The target is the SCP2 domain of ubiquinone biosynthesis accessory factor UbiT, from Escherichia coli O6:H1.

Target sequence: LDDGELEFLEGRWLSIHVRDIDLQWFTSVVNGKLVVSQNAQADVSFSADASDLLMIAARKQDPDTLFFQRRLVIEGDTELGLYVKNLMD

Starting minibinder sequence: NDDDFAEIFKNVKSKRMAKQLKNYFKALRDILKKRIKEQRKFVKKNPGDKRGKRKLAMLKLFYKVAEIYIKLAKERIKELEEEEN

Co-folded model of the target and the binder:
């Protein structure tokens, strides 16, 4: 993620929901700056269980695999969500 | 383990982006700190609830991962500053 790669999220909100630990936060870009909120109206929502997200972060699991297995769920603006998913690779 | 998480920062080529990622994970760590505090109270009031204890343990793990990302972001900032000189 470098300068200019964030424009796709400018003014739009992404929700991250970790289902089994009931943890949620929201991410957007405002005037070129990443922002985090505990509450927002999400344009696209990602949800998964904690262990799956940790495996993605540790690069021990592929987001595409989890998406096809319905373990990573993307709702809302699916085109935006799939773009974000591909950036996580 | 830190090496497993470092991959995301190898592709961060600007100091500005590295600083934004640092602040992002600091904000997430603060959210996790609040949730952990709440979950500790739940576990204290409900000591027999095994799900509550597992939830607390996983929240603490997420907090630790956020701290790792903050550390890696700081290291990436330092690397990029050295490349400018």
């Amino acid at each position: 993620l470098d300068d200019g790669e964030l424009e796709f999220l400018e003014g739009r909100w992404l929700s991250i929901h970790v289902r089994d630990i009931d943890l949620q936060w929201f991410t957007s870009v405002v005037n070129g700056k990443l922002v985090v909120s505990q509450n927002a109206q999400a344009d696209v929502s990602f949800s998964a269980d904690a262990s799956d997200l940790l495996m993605i972060a540790a690069r021990k699991q592929d987001p595409d695999t989890l998406f096809f297995q319905r373990r990573l769920v993307i709702e809302g603006d699916t085109e935006l969500g799939l773009y974000v998913k591909n950036l996580m690779d | 383990n830190d090496d497993d998480f470092a991959e995301i920062f190898k592709n961060v080529k600007s100091k500005r982006m590295a600083k934004q990622l640092k602040n992002y994970f600091k904000a997430l760590r603060d959210i996790l700190k609040k949730r952990i505090k709440e979950q500790r109270k739940f576990v204290k009031k409900n000591p027999g609830d095994k799900r509550g204890k597992r939830k607390l343990a996983m929240l603490k793990l997420f907090y630790k991962v956020a701290e790792i990302y903050i550390k890696l972001a700081k290291e990436r900032i330092k690397e990029l500053e050295e490349e400018e000189n």

Every structure and outcome here is a computer prediction, and no binding has been measured.

## Trial 1: Glu7Gly

Glu7, in the binder's first helix, rests against target Arg59. What happens when Glu7Gly removes its side chain?

Predicted affinity is about unchanged, and the starting design remains the current lead. Glycine only grazes Arg59, which suggests that the original contact contributes little.

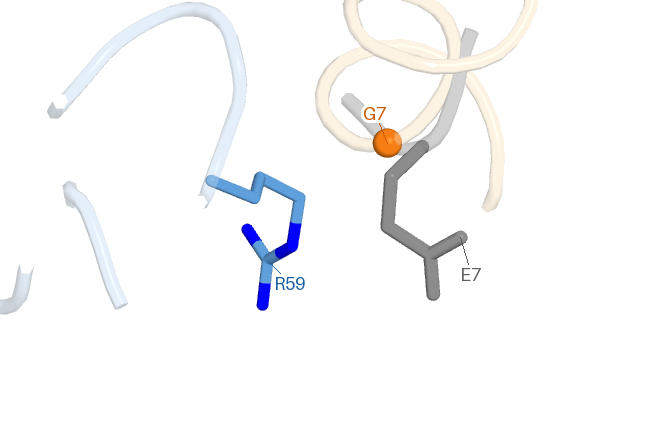
Glu7Gly beside target Arg59, in a scheme where old side chains are gray, new ones orange and target residues blue. Throughout, dashed lines are the polar contacts of just the one model drawn; the text counts only contacts that most of the models share.

## Trial 2: Asp4Phe

On the same helix, Asp4 touches target Ala58 and forms a salt bridge with target Lys60. How does Asp4Phe, trading charge for a ring, fare?

Predicted affinity hardly moves, so Asp4 stays. The binder shifts, and its Phe4 meets target Leu6, Phe8 and Leu87 while its Phe5 leaves target Ala57 and Ala58. The gains and losses may cancel.

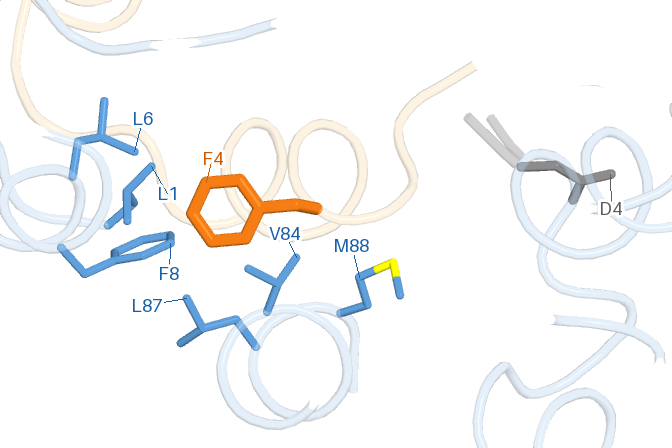
Asp4Phe near target Leu6, Phe8 and Leu87, with the old binder overlaid on the new pose.

## Trial 3: Leu28Val

Leu28, in the binder's second helix, lies against target Trp25. What does shortening it with Leu28Val do?

Predicted affinity rises slightly, making this the current lead. Valine touches the same tryptophan, so a smaller nonpolar group seems sufficient, though the contacts do not explain the gain.

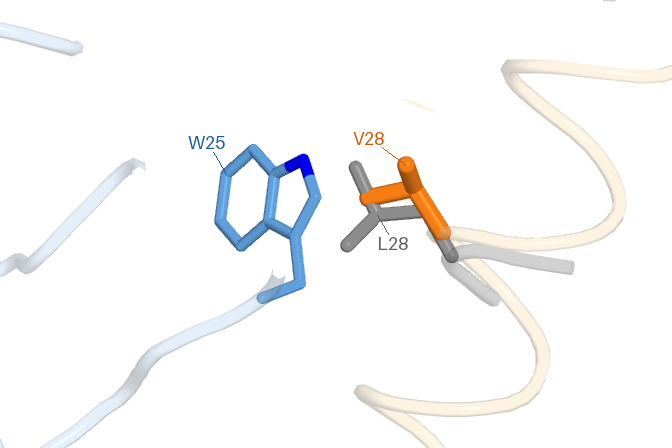
Leu28Val next to target Trp25.

## Trial 4: Tyr69Met

In the binder's third helix, Tyr69 touches target Ala57 and hydrogen-bonds to its backbone. What follows from Tyr69Met?

Predicted affinity holds roughly level, and the substitution is not kept. Methionine finds no lasting partner. New contacts elsewhere, including binder Ile8 against target Ala57, may compensate.

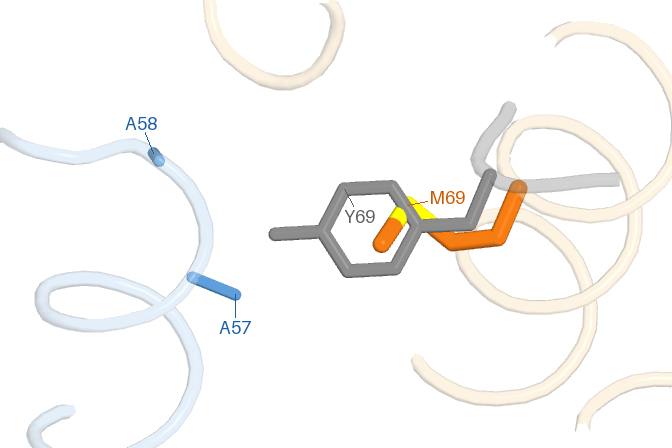
Tyr69Met with target Ala57 and Ala58.

## Trial 5: Tyr24Ile

Binder Tyr24, in the second helix, hydrogen-bonds to target Trp25 and Thr27 and leans on target Thr27 and Val36. How does the interface respond to Tyr24Ile?

Predicted affinity falls sharply, and the tyrosine stays. The variant cannot be placed reliably on the target. Isoleucine has neither a hydroxyl nor a flat ring, and this strand surface probably favors their combination of hydrogen bonding and broad contact.

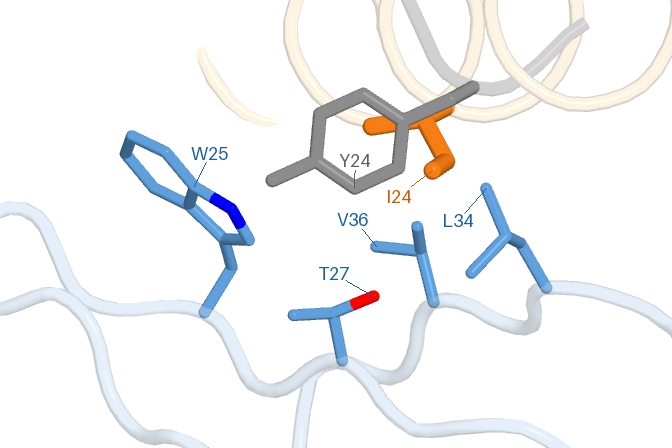
Tyr24Ile with target Trp25, Thr27, Leu34 and Val36.

## Trial 6: Asn11Lys + Leu59Tyr

Binder Asn11, in the first helix, shares a backbone hydrogen bond with target Leu1. Binder Leu59, in the third, touches target Ile21 and Leu23. Where does Asn11Lys + Leu59Tyr take the design?

Predicted affinity rises greatly, and the pair joins the current lead. Lys11 keeps the backbone bond and adds a hydrogen bond to the backbone of target Asp89. Tyr59 both touches Ile21 and hydrogen-bonds to its backbone, while binder Arg54 gains a salt bridge with target Asp20. The added polar links to target loops plausibly help, but neither substitution can be credited alone.

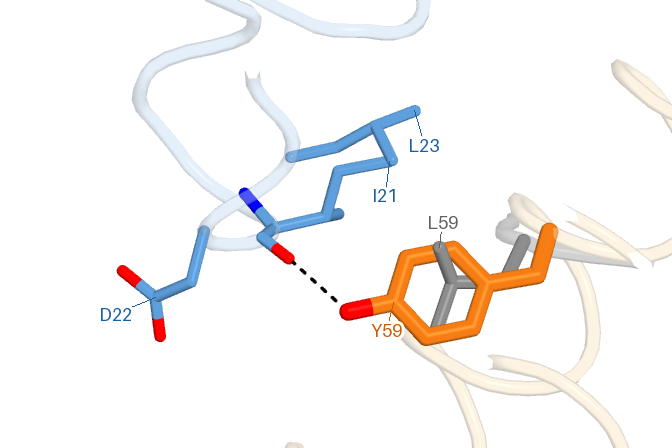
Leu59Tyr with target Ile21, Asp22 and Leu23.

## Trial 7: Met58Ile + Phe62Glu

In the binder's third helix, Met58 meets target Ile21 and Ala50. Binder Phe62 touches both of those, plus target Val18, Leu53 and Leu54. What should we expect of Met58Ile + Phe62Glu?

Predicted affinity falls steeply, and both are discarded. No trustworthy bound arrangement emerges. Burying a charged glutamate among nonpolar residues is the likely cost, although the branched isoleucine could also contribute.

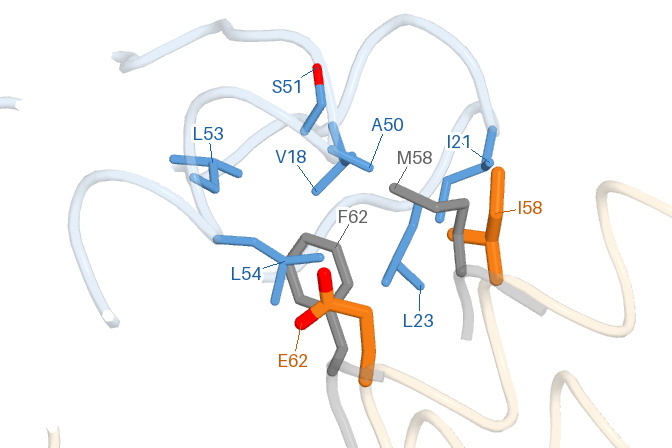
Met58Ile + Phe62Glu with target Val18, Ile21, Ala50, Leu53 and Leu54.

## Trial 8: Gln20Tyr + Ile31Thr

Along the second helix, binder Gln20 touches target Lys33 and hydrogen-bonds to the backbone of target Leu34, while binder Ile31 contacts target Gln38. What comes of Gln20Tyr + Ile31Thr?

There is a large fall in predicted affinity, so the current lead stands. The binder's placement is too uncertain to read contacts from. Losing the glutamine's hydrogen bond may matter, but this trial cannot separate the two substitutions.

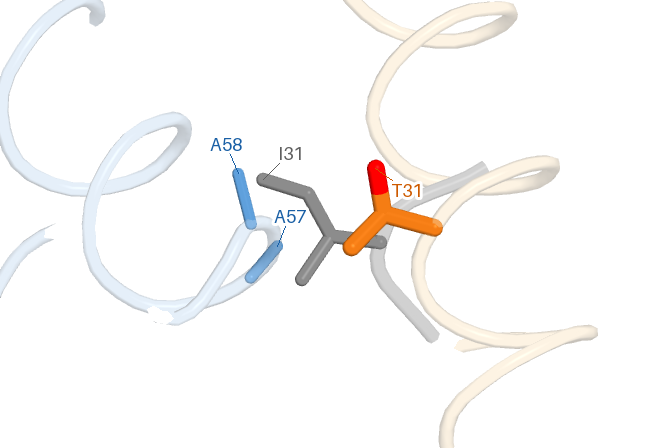
Ile31Thr with target Ala57 and Ala58, the old binder superimposed on the new pose.

## Trial 9: Met58Phe

Return to binder Met58, against target Ile21 and Ala50. Does the bulkier ring of Met58Phe make a difference?

Predicted affinity stays about the same, and methionine is retained. The ring also reaches target Ser51 and Leu54, but salt bridges to target Lys60 and Asp22 disappear elsewhere. The patch seems to accept either nonpolar side chain.

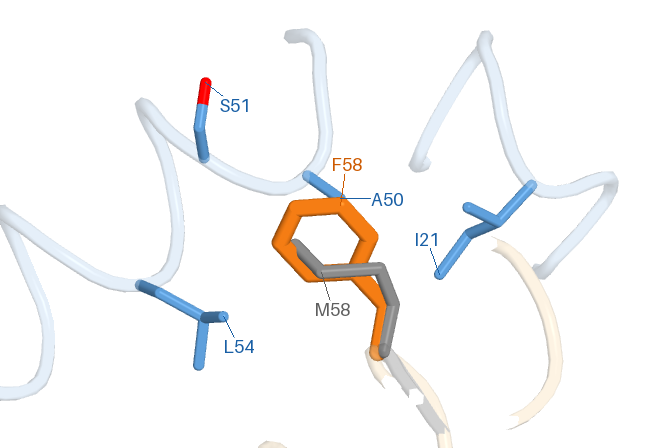
Met58Phe with target Ile21, Ala50, Ser51 and Leu54.

## Trial 10: Gln20Ile

Binder Gln20 still lies against target Lys33 and bonds to the backbone of target Leu34. What does Gln20Ile do by itself?

Predicted affinity falls a long way, and Gln20 stays. Isoleucine touches target Leu6 and Leu34, but its side chain cannot hydrogen-bond. Binder Lys11 and Lys13 also lose their backbone bonds to target Leu1. The glutamine's amide may position this whole region, which would also fit the trial containing Gln20Tyr.

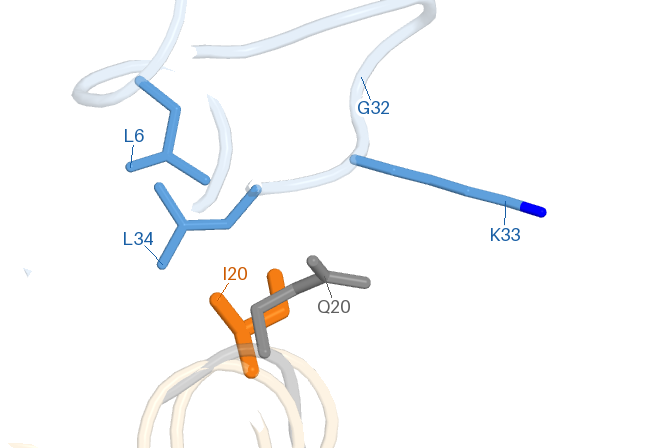
Gln20Ile with target Leu6, Gly32, Lys33 and Leu34.

## Trial 11: Tyr69Leu

Binder Tyr69 still touches target Ala57 and bonds to its backbone. How does Tyr69Leu compare?

Predicted affinity falls, and the substitution is dropped. Leucine makes no stable contact with the target. Methionine gives up the same hydrogen bond without penalty, so that loss alone is an incomplete explanation. Leucine's branching, or the changed current lead, may account for the difference.

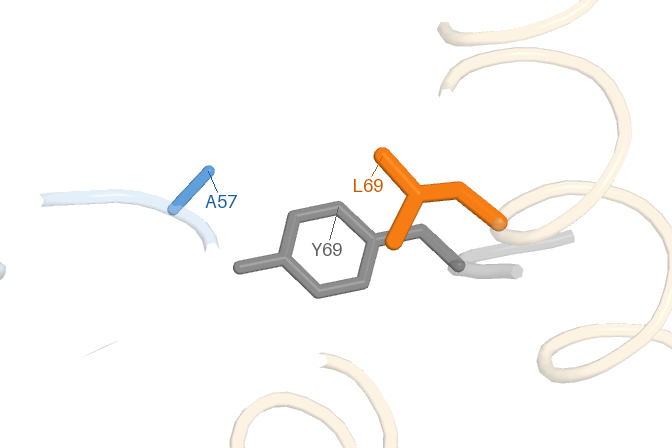
Tyr69Leu with target Ala57.

## Trial 12: Leu61Trp

Leu61, in the binder's third helix, sits against target Leu54. What if Leu61Trp puts a much larger side chain there?

Predicted affinity probably falls, and leucine stays. Tryptophan still reaches only Leu54, while salt bridges to target Lys60 and Asp22 are lost. Met58Phe loses those too at no evident cost, so the cause is unclear.

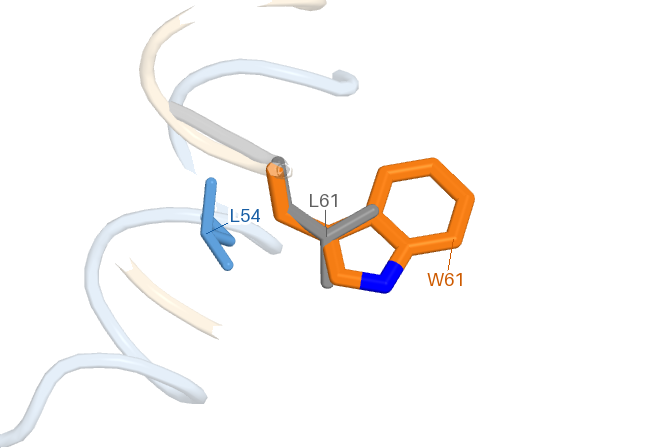
Leu61Trp beside target Leu54.

## Trial 13: Val12Lys

Val12, in the loop after the binder's first helix, only brushes target Leu1. What is the effect of adding a charge through Val12Lys?

The result is a fall in predicted affinity, so valine remains. The new lysine forms a salt bridge with target Glu5, but binder Lys11 loses its hydrogen bonds to target Leu1 and Asp89. The bridge may come at the expense of the loop's alignment.

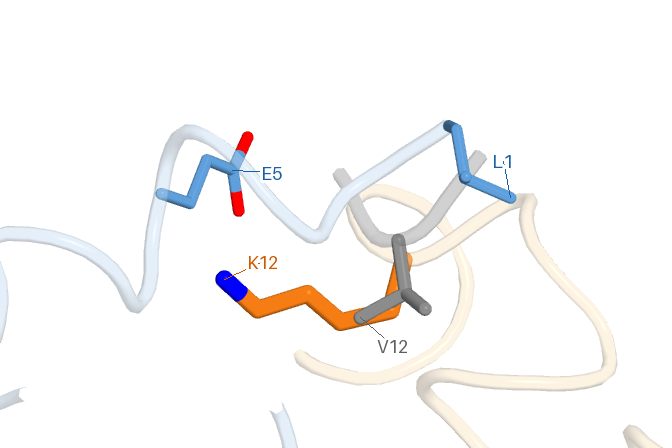
Val12Lys with target Leu1 and Glu5.

## Trial 14: Arg35Lys

In the binder's second helix, Arg35 hydrogen-bonds to the backbone of target Asp22 and touches target Leu23. Does Arg35Lys, which preserves the charge, matter?

Predicted affinity rises a little, and this becomes the current lead. Lysine keeps both interactions. Binder Phe62 gains contact with target Leu23, while binder Lys55 loses its salt bridge to target Asp22. The slimmer side chain may let the nearby nonpolar surfaces settle closer.

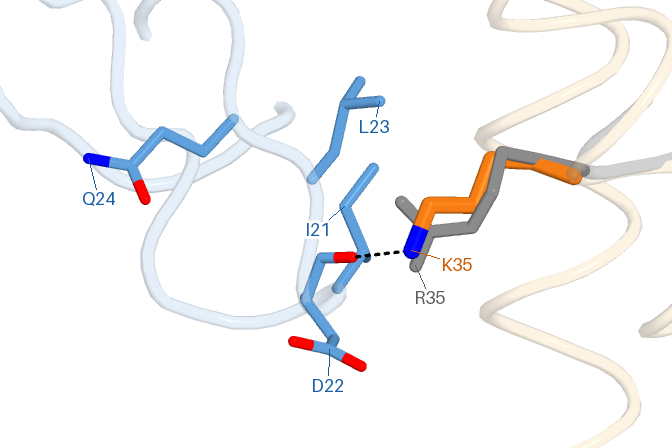
Arg35Lys with target Ile21, Asp22, Leu23 and Gln24.

## Trial 15: Ser14Tyr

Back in the binder's loop, Ser14 hydrogen-bonds to target Asp3. What happens when Ser14Tyr moves the hydroxyl onto a ring?

Predicted affinity falls, and serine is kept. Tyrosine lies against target Leu1 and Asp2 without bonding to Asp3, and binder Lys13 loses its backbone bond to Leu1. A short side chain probably suits this close approach better.

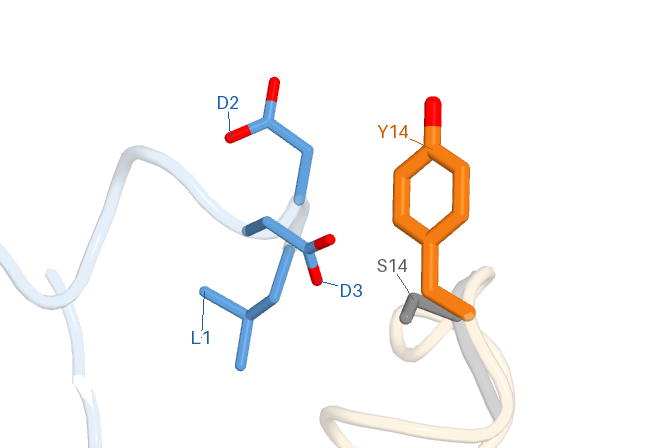
Ser14Tyr with target Leu1, Asp2 and Asp3.

## What the predictions favor

The best design carries Asn11Lys + Leu28Val + Arg35Lys + Leu59Tyr. Its predicted affinity is far above that of the start, and its interface is modelled with moderate confidence.

Final sequence: NDDDFAEIFKKVKSKRMAKQLKNYFKAVRDILKKKIKEQRKFVKKNPGDKRGKRKLAMYKLFYKVAEIYIKLAKERIKELEEEEN

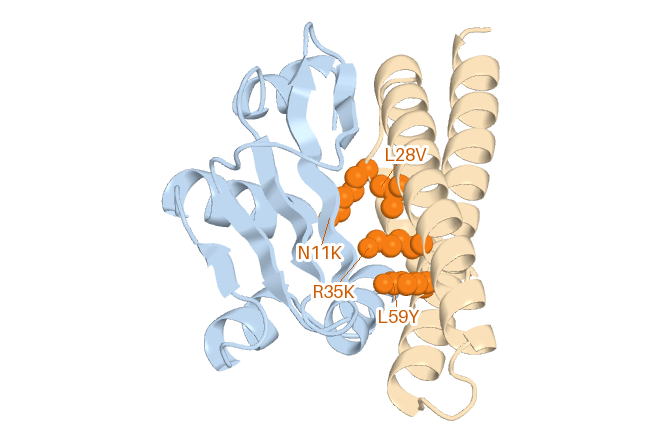
The final complex, with the target pale blue, the binder pale orange and the side chains that differ from the start as orange spheres.

Along the target's strands, the predictions favor hydrogen-bonding side chains on the binder's second helix. The clearest cases are Gln20, bonded to the backbone of target Leu34, and Tyr24, bonded to target Trp25 and Thr27. Further along that helix, a compact Val28 and Lys35 are mildly preferred.

Over the nonpolar patch around target Ile21, Ala50 and Leu54, they favor hydrophobic binder residues: methionine or phenylalanine at 58, probably leucine at 61, and apparently Phe62. Binder Tyr59 and Lys11, supported only as a pair, add hydrogen bonds to the backbone of target loops.

At target Leu1 to Asp3, they favor a binder loop with small Val12 and Ser14 and with the neighboring backbone bonds intact. They weigh against long or bulky replacements in that loop, isoleucine at binder position 20 or 24, leucine at 69 and, most likely, a charge at 62. A new contact is no assurance of higher predicted affinity, especially when existing hydrogen bonds are lost with it.